# Design review: a 68-residue minibinder against a Bacillales competence protein

The target is a competence protein from Bacillales, possibly one domain of it.

Target sequence: MMIRRKYVMNKETVAMMEHYDSNGAEQAMVVEGENTFLVAQPRLEILNHTLNHFGLDLDGGLAGAKSVLGGKYRLPVCINAQLGMVWFSSRSFRLVGGVWFSYIHVHDLEEMNEKETLVHTDYGHCLPVSLSKNQLIFKRDQASYLHTTFHERSLGKKNFYYEPGSGSTFCKEPGELHYRVKRKEE

Starting binder sequence: MRLSDLSDPERFVDGDLSAYVGRALDDSGREITGLIAVDEDDEALSGVPLRSDSNIDAMVRFAFEEVR

Backbone model:
């Protein structure tokens, strides 16, 4: 299997699993498009470099996910909303184990039994995971909501408002990307 | 999404854990249904929007499993 020395995730990256070489050093098994290959870096290192590539970091990404979804456990992270790069895992990204998925590439969830699911992804991959189908639906739906939230924010679809009586109001006209600042008359 | 963001929440209990299902507004002001699992201090441990076709009981059970 070809081994790459470095990698930056992209919109075609589907999944990442851990792999250990003969010395016990962590590598990443990366599924990108129709291909699977090894990268001589831990998945967390790849994720951190990818986040930095997009002007982010993991602490900020997880804080953003918490602000949208609430909670503190196993939060998804949005790497780039316009590219649909929102990732989730069965475990914290800072812990070993689990399979990491780009939510946008997850198509079907086939229950194998109460504790295991076969994940069908874009490009024809089938990845068995030790999560129930409902656990995967839950995680994917969190990632989908995070994606939609950040994508719509990037398009400026949220109106800005001040408290009544503050003397200022930020308004966005429906369907437009313009903002007007108006001082509210008292 | 926080417990204080839910309107008319319905409570589900499993031991010391609680989950709430209720109406909320998303970031764009659209109404959604939210599910939030909380600890004994009502701090959100996990949250997810529910779809109109969601099996609420199954999603609540998973929310409890997620936080254990």
């Amino acid at each position: 299997m070809m081994i790459r020395r470095k990698y930056v995730m992209n919109k075609e990256t589907v999944a990442m699993m851990e792999h250990y070489d003969s010395n016990g050093a962590e590598q990443a098994m990366v599924v990108e498009g129709e291909n699977t290959f090894l990268v001589a870096q831990p998945r967390l290192e790849i994720l951190n470099h990818t986040l930095n590539h997009f002007g982010l970091d993991l602490d900020g990404g997880l804080a953003g996910a918490k602000s949208v979804l609430g909670g503190k456990y196993r939060l998804p992270v949005c790497i780039n909303a316009q590219l649909g790069m929102v990732w989730f895992s069965s475990r914290s990204f800072r812990l070993v184990g689990g399979v990491w998925f780009s939510y946008i590439h997850v198509h079907d969830l086939e229950e194998m039994n109460e504790k295991e699911t076969l994940v069908h992804t874009d490009y024809g991959h089938c990845l068995p995971v030790s999560l129930s189908k409902n656990q995967l639906i839950f995680k994917r739906d969190q990632a989908s909501y995070l994606h939609t939230t950040f994508h719509e924010r990037s398009l400026g679809k949220k109106n800005f408002y001040y408290e009544p009586g503050s003397g200022s109001t930020f308004c966005k006209e429906p369907g437009e990307l313009h903002y007007r600042v108006k001082r509210k008359e008292e | 999404m926080r417990l204080s963001d839910l309107s008319d929440p319905e409570r589900f209990v499993d031991g010391d854990l609680s989950a709430y299902v209720g109406r909320a507004l998303d970031d764009s002001g659209r109404e959604i249904t939210g599910l939030i699992a909380v600890d004994e201090d009502d701090e959100a441990l996990s949250g997810v929007p529910l779809r109109s076709d969601s099996n609420i009981d199954a999603m609540v059970r998973f929310a409890f499993e997620e936080v254990r």

Every structure and every outcome below is computed, scored on the predicted binding interface; nothing here has been measured.

1. The first design carries two edits, M1F and M59D. Met1, in the loop that opens the binder, forms a backbone-to-backbone hydrogen bond with the target's Val68, while Met59, on the binder's helix, lies against the target's Ile137 and Phe138. The pair ranks lower than the starting design, which stays in place. The model finds no dependable placement for either new residue. A likely reason is that Asp59 brings a negative charge to a largely nonpolar patch, though the two edits can't be separated.

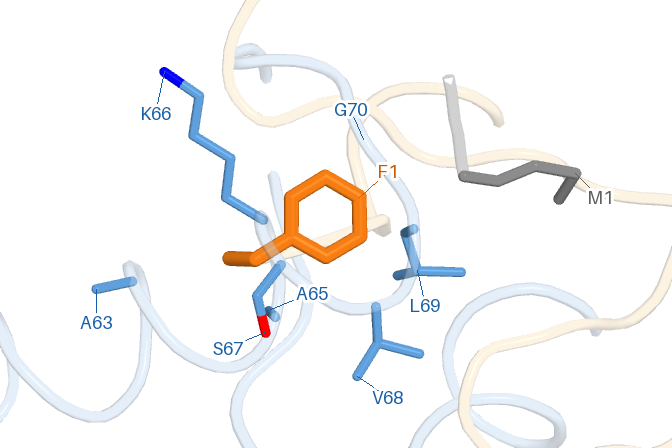
M1F with the target's Val68, Leu69 and neighboring residues; the old side chain is gray, the new one orange and the target's residues blue. Only one of the repeated predictions is pictured each time, with dashes for its possible hydrogen bonds; some don't hold up in repeat predictions, and the text doesn't count them.

2. The next design combines D27E, in a loop, with G47S, on the fourth strand. Asp27 touches the target's Thr149 and Arg153 and forms a salt bridge with Arg153; Gly47 offers a backbone hydrogen bond to Gln142. This design comes out ahead in the prediction, and both edits are kept. Glu27 preserves all of Asp27's contacts. Ser47 keeps the Gln142 bond and adds two with the target's Leu69, one through its own backbone and one from its side chain. Glycine has no side chain to make that last bond, which may help, but the whole pose also shifts and neither edit is tested alone.

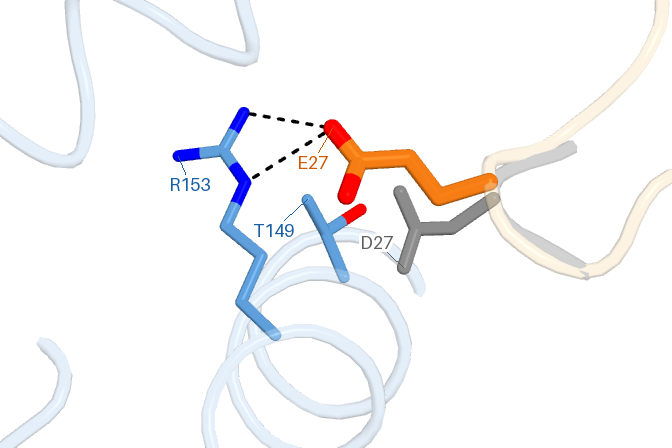
D27E beside the target's Thr149 and Arg153.

3. E66D shortens an acidic side chain near the end of the helix. In the best design so far, Glu66 makes a backbone hydrogen bond to the target's Arg74, salt bridges with Arg74 and Lys139, and contacts with Phe138 and Lys139. The edit leaves the predicted ranking essentially level, so Glu66 stays. Asp66 keeps the backbone bond, the Lys139 bridge and the Phe138 contact, but loses the bridge to Arg74. The retained negative charge probably accounts for the small difference.

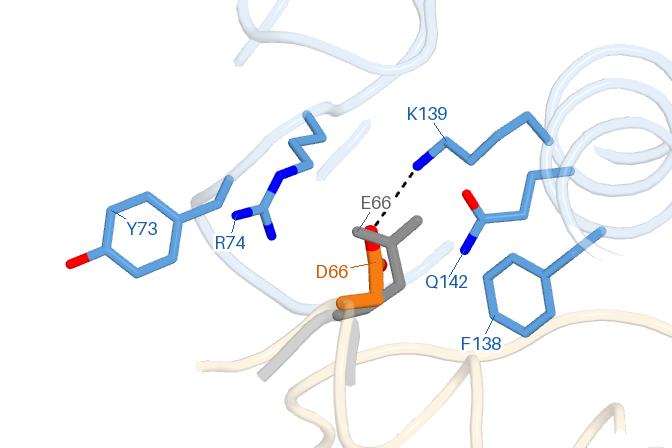
E66D among the target's Arg74, Phe138, Lys139 and Gln142.

4. A24M places a long, flexible, nonpolar side chain on the second strand, where Ala24 has no steady contact with the target. The design ranks far higher than the best design so far, and Met24 is carried forward. Yet Met24 itself only grazes the target's Tyr145. The pose shifts around it: Glu27 now reaches Glu152 and Pro49 reaches Asp141, while hydrogen bonds from Ser28 to Glu152 and from Ser46 to Gln142 disappear. These contacts don't explain so large a gain.

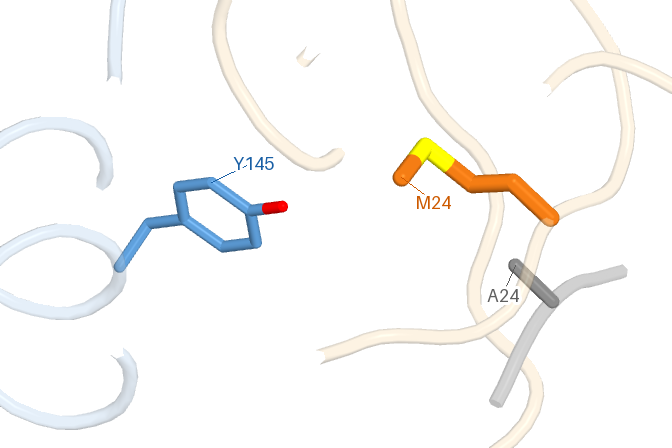
A24M near the target's Tyr145.

5. Two helix edits come together here: M59F and V67A. Met59 lies against the target's Asn134, Ile137 and Phe138; Val67 has no steady contact. The design comes out ahead in the prediction, and both edits are kept. Phe59 still covers Ile137 and Phe138 but leaves Asn134, and Ala67 touches nothing steadily. Nearby, Glu66 trades its backbone bond and salt bridge with Arg74 for a hydrogen bond to Gln142. An aromatic ring plausibly suits the nonpolar surface of Ile137 and Phe138, although V67A may share in the gain.

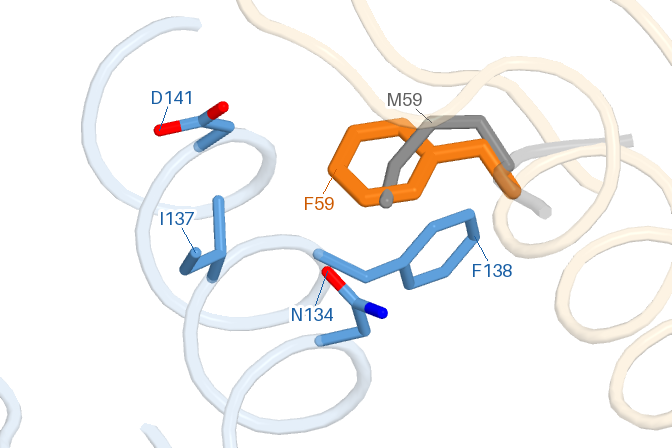
M59F against the target's Asn134, Ile137 and Phe138.

6. I32M, on the third strand, is paired with R51V, in a loop. Ile32 sits against the target's Tyr145. Arg51 forms a salt bridge with Asp141, despite having the like-charged Arg140 close by. The pair ranks lower, and the best design so far is unchanged. Neither new residue holds a steady contact, though Met24 now settles against Tyr145. Valine carries no charge, so it can't replace the bridge to Asp141; that probably contributes, as may the loss of Ile32.

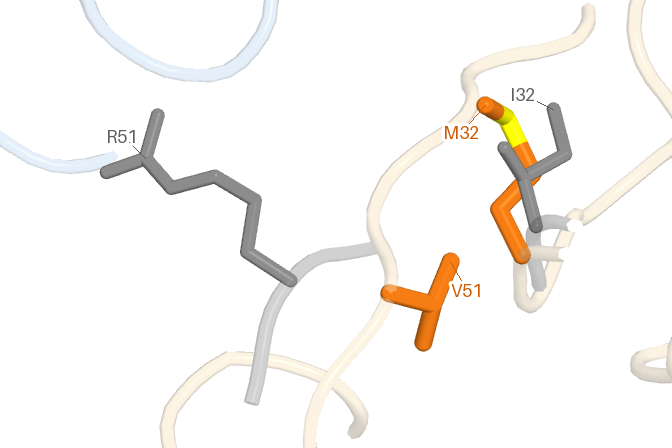
R51V and I32M, in a view with no target residue close enough to be drawn.

7. V48K and A58G are made together. Val48, on the fourth strand, nestles against the target's Phe138, Asp141 and Gln142, and Ala58, on the helix, meets Asn134. The result falls far behind in the prediction, and both original residues remain. The predicted placement is too uncertain to credit either newcomer with a contact. Lysine is longer than valine and charged, which probably fits poorly beside Phe138, but the glycine may also do harm.

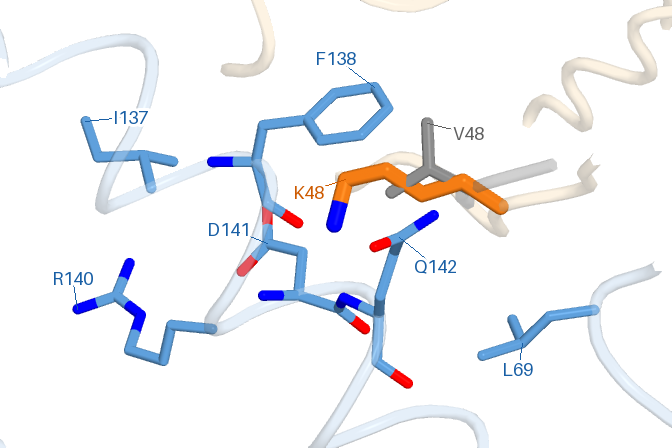
V48K by the target's Phe138, Asp141 and Gln142.

8. This design makes three edits: L25T on the second strand, S28A in the following loop, and A44P in another loop. Leu25 has no steady contact. Ser28 touches the target's Glu152 and makes a backbone hydrogen bond to Lys172, and Ala44 shares a backbone-to-backbone hydrogen bond with Gly71. Together the edits rank higher, and all three are kept. Thr25 still has no steady contact, Ala28 keeps only Glu152, and Pro44 just brushes Gly70 and Gly71. Glu65 also gives up a backbone hydrogen bond to Arg74. With contacts lost overall, the interface doesn't explain the gain.

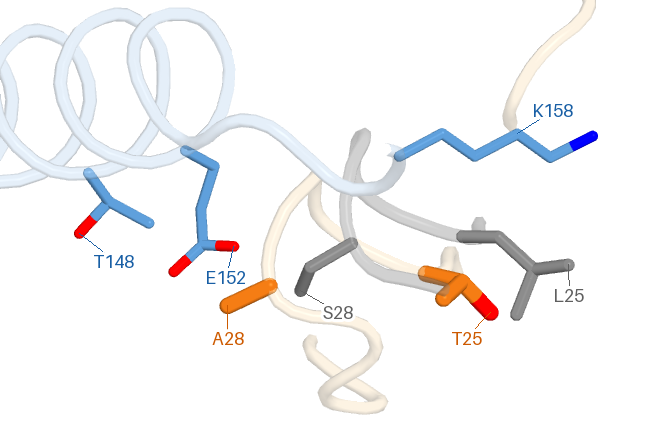
S28A and L25T near the target's Thr148, Glu152 and Lys158.

9. N55D, in a loop, accompanies F62P, on the helix. Asn55 lightly meets the target's Asn134; Phe62 covers Asn134, Gln135 and Phe138. The design drops far behind in the prediction and is set aside. Asp55 has no steady contact, and Pro62 keeps Asn134 and Phe138 but not Gln135. Glu66 regains its backbone bond and salt bridge with Arg74, without rescuing the design. Proline is smaller than phenylalanine and generally fits poorly within a helix, a likely part of the problem.

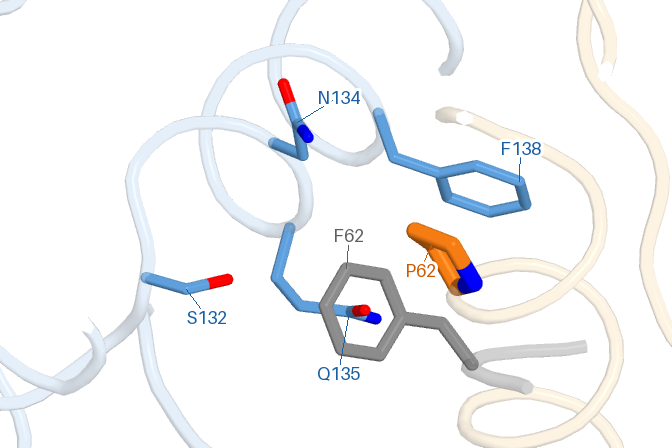
F62P facing the target's Asn134, Gln135 and Phe138.

10. A58S and F59W change neighboring helix residues. Ala58 rests on the target's Asn134, and Phe59 on Ile137 and Phe138. The pair comes out behind the best design so far, which is retained. Ser58 loses steady contact, whereas Trp59 keeps both of Phe59's partners and adds Asn134. Pro49 loses Asp141, and Glu66 swaps Gln142 for Arg74. Tryptophan's greater bulk may disturb the surroundings, but this design can't separate it from the serine.

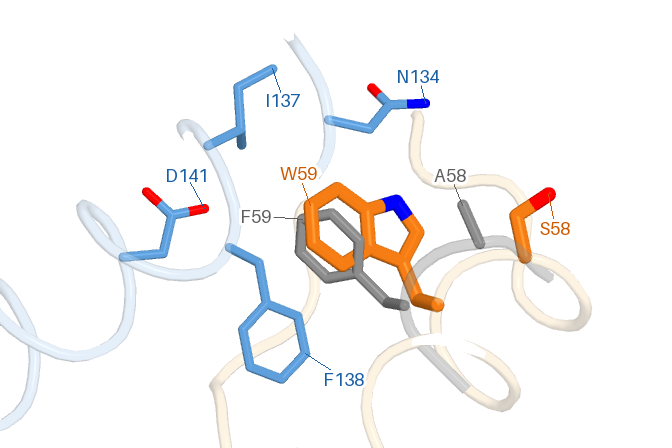
F59W and A58S by the target's Asn134, Ile137 and Phe138.

11. Three edits arrive at once: M1I, S47N and E66W. Met1 pairs its backbone with that of the target's Val68 and leans on Tyr145. Ser47 holds its two hydrogen bonds with Leu69 and one to Gln142. Glu66 touches Phe138, bridges to Lys139 and hydrogen-bonds to Gln142. The design ranks far lower, and none of the edits is adopted. No contact of the three new residues can be trusted in the predicted pose. Tryptophan has no charge with which to replace the Lys139 bridge, a plausible cost among three untested separately.

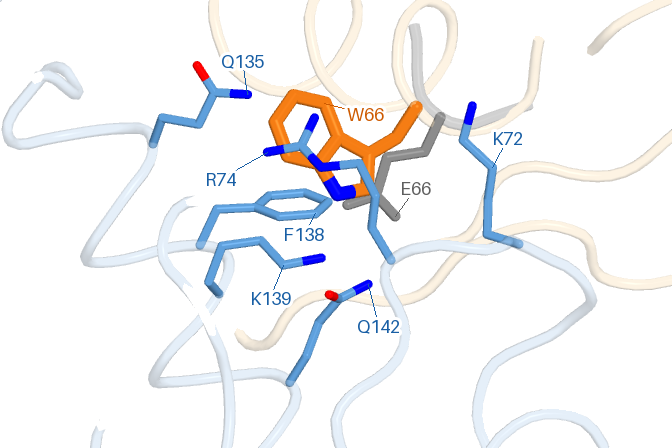
E66W around the target's Arg74, Phe138, Lys139 and Gln142.

12. A28N and R51Q alter two loop positions. Ala28 sits against the target's Glu152, while Arg51 bridges to Asp141 near Arg140. In the prediction this design comes out behind, leaving the best design so far as it was. Asn28 keeps Glu152, but Gln51 merely skims Asp141. Arg30 gains a salt bridge with Glu152, while Glu27 loses Thr149 and Pro49 loses Asp141. Glutamine is polar but uncharged, so the missing Asp141 bridge is a likely factor.

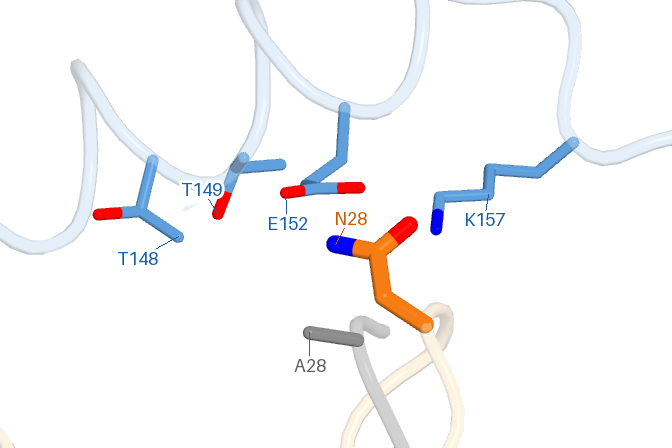
A28N beside the target's Thr148, Thr149 and Glu152.

13. R51E and R68E each turn a positive side chain negative. Arg51 again starts with its bridge to the target's Asp141; Arg68, at the binder's end, has no steady contact. The design ranks lower and isn't carried forward. Glu51 has only slight contact with Asp141, and Glu68 only slight contact with Tyr73. Glu27 loses Arg153 and Ala58 loses Asn134, although Glu66 gains a bridge to Arg74. Like charges at Glu51 and Asp141 probably repel, but R68E isn't tested apart.

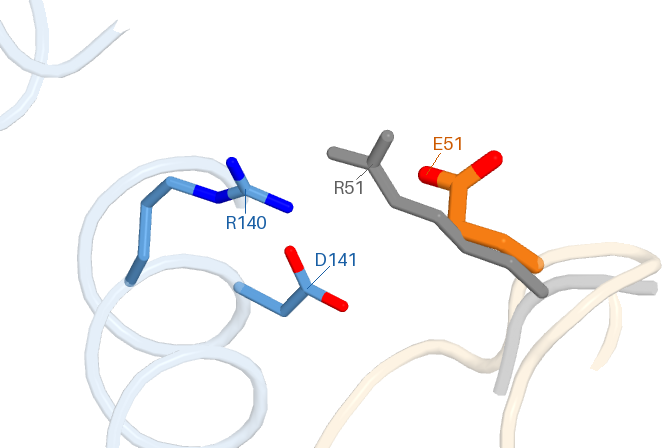
R51E near the target's Arg140 and Asp141.

14. M1L is joined by F62W. Met1 has its backbone bond with the target's Val68 and its contact with Tyr145; Phe62 covers Asn134, Gln135 and Phe138. The outcome is far behind in the prediction, so Met1 and Phe62 stay. Strikingly, both new residues reproduce the old contacts. The losses lie elsewhere: Glu27 leaves Thr149 and Arg153, and Pro49 leaves Asp141. Tryptophan's extra size could be displacing the binder, but M1L can't be ruled out.

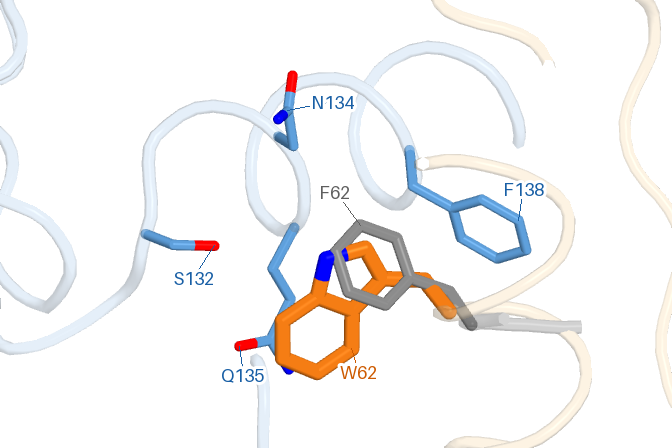
F62W against the target's Asn134, Gln135 and Phe138.

15. L45K puts a positive charge on the fourth strand, where Leu45 only lightly touches the target's Gly70 and Gly71. The two versions come out about even in the prediction, and leucine is retained. Lys45 gains a backbone-to-backbone hydrogen bond with Gly71. With so little contact from Leu45 to lose, the spot probably tolerates either a nonpolar or a charged side chain.

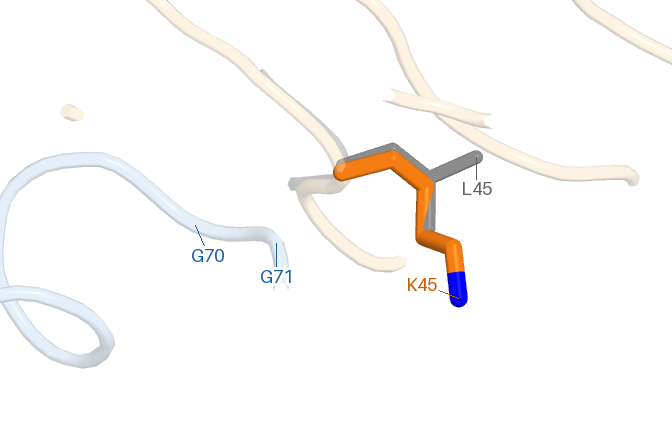
L45K beside the target's Gly70 and Gly71.

16. F59W and F62Y replace two aromatic residues on the helix with two others. Phe59 covers the target's Ile137 and Phe138; Phe62 covers Asn134, Gln135 and Phe138. The pair ranks lower, and both phenylalanines remain. Trp59 keeps its partners. Tyr62 gains a hydrogen bond to Asn134 but drops Gln135, while Ala58 loses Asn134 and Pro49 loses Asp141. Added size may again upset the neighboring contacts; the share owed to each edit is unclear.

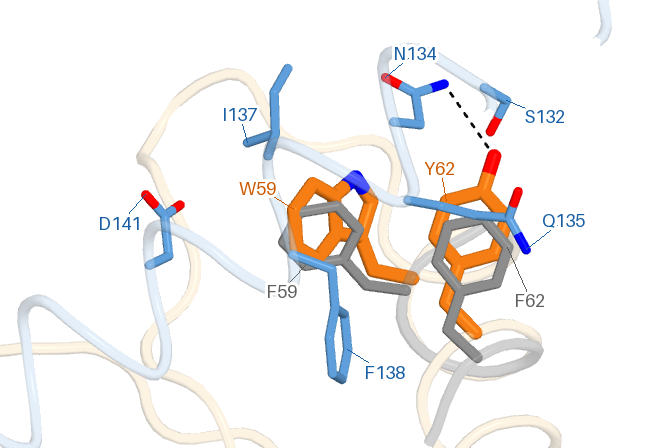
F62Y and F59W among the target's Asn134, Gln135, Ile137 and Phe138.

17. V48I is a single edit that makes a nonpolar side chain slightly larger. Val48 touches the target's Phe138, Asp141 and Gln142. The design falls far behind the best design so far in the prediction, so valine stays. Ile48 keeps all three contacts, yet Glu27 loses Thr149, Ile32 loses Tyr145 and Pro49 loses Asp141. Since the edit stands alone, the extra bulk is the likely cause, perhaps by crowding a close-fitting spot.

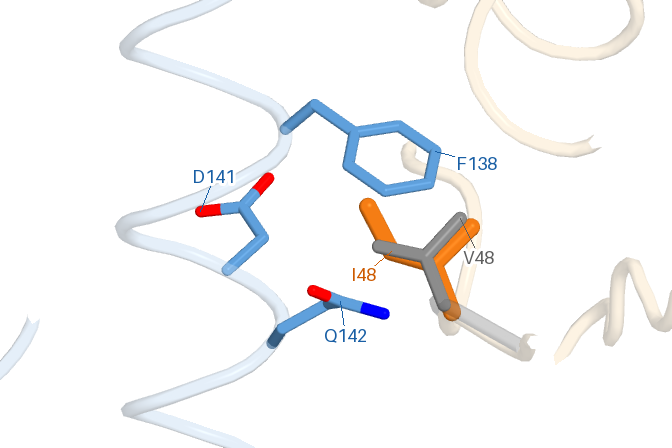
V48I with the target's Phe138, Asp141 and Gln142.

18. F59W is now made by itself. Phe59 lies on the target's Ile137 and Phe138, as before. The design comes out behind in the prediction, and Phe59 is kept. Trp59 retains both partners, but Pro49 loses Asp141, Ala58 loses Asn134, and Glu66 exchanges its Gln142 bond for a backbone bond and salt bridge with Arg74. Tryptophan alone is therefore enough to lower the ranking, probably because its larger ring system disturbs the surrounding fit.

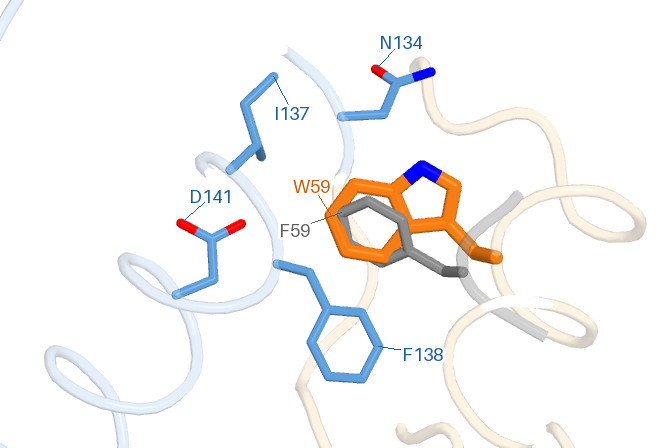
F59W by the target's Asn134, Ile137 and Phe138.

The overall best is the design reached in paragraph 8, carrying A24M, L25T, D27E, S28A, A44P, G47S, M59F and V67A. It ranks far higher than the starting design in the prediction.

Final binder sequence: MRLSDLSDPERFVDGDLSAYVGRMTDEAGREITGLIAVDEDDEPLSSVPLRSDSNIDAFVRFAFEEAR

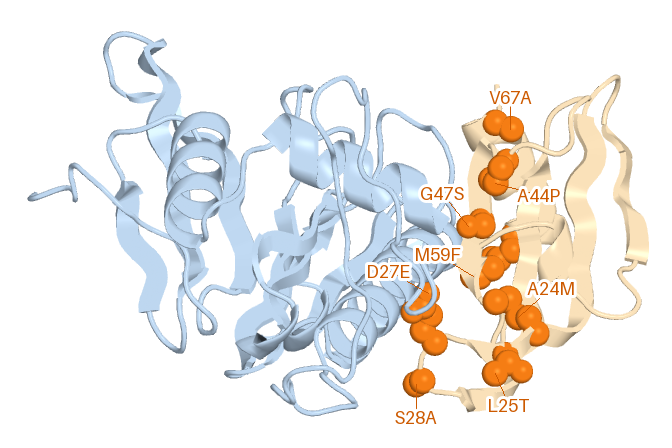
The whole final complex, with the target pale blue, the binder pale orange and the side chains that differ from the start shown as orange spheres.

What this target wants, as far as the predictions show, is a compact nonpolar face flanked by well-placed charges. The center is the target's Phe138, with Ile137 and Asn134 beside it. Here the predictions favor phenylalanine at binder position 59, where tryptophan alone ranks lower, and valine at 48, where even isoleucine ranks far lower. Phe62 also looks worth keeping: proline, tryptophan and tyrosine all appear in lower-ranked designs, though always with another edit.

Around that center, charge matters. An acidic residue at 66 suits Lys139, and aspartate does about as well as glutamate. Glu27 faces Arg153, and Arg51 faces Asp141; valine, glutamine and glutamate at 51 all sit in lower-ranked designs, again never alone. Ser47 bonds with Leu69, and Met1 and Ile32 meet Tyr145, but the evidence for their exact side chains comes only from combined edits.

Methionine at 24 is strongly favored for reasons its contacts don't reveal, while position 45 appears tolerant. The main things to avoid are added bulk at 48 and 59 and, more tentatively, loss of the positive charge at 51. Keeping a residue's own contacts isn't enough: several lower-ranked designs do so while contacts elsewhere fall away.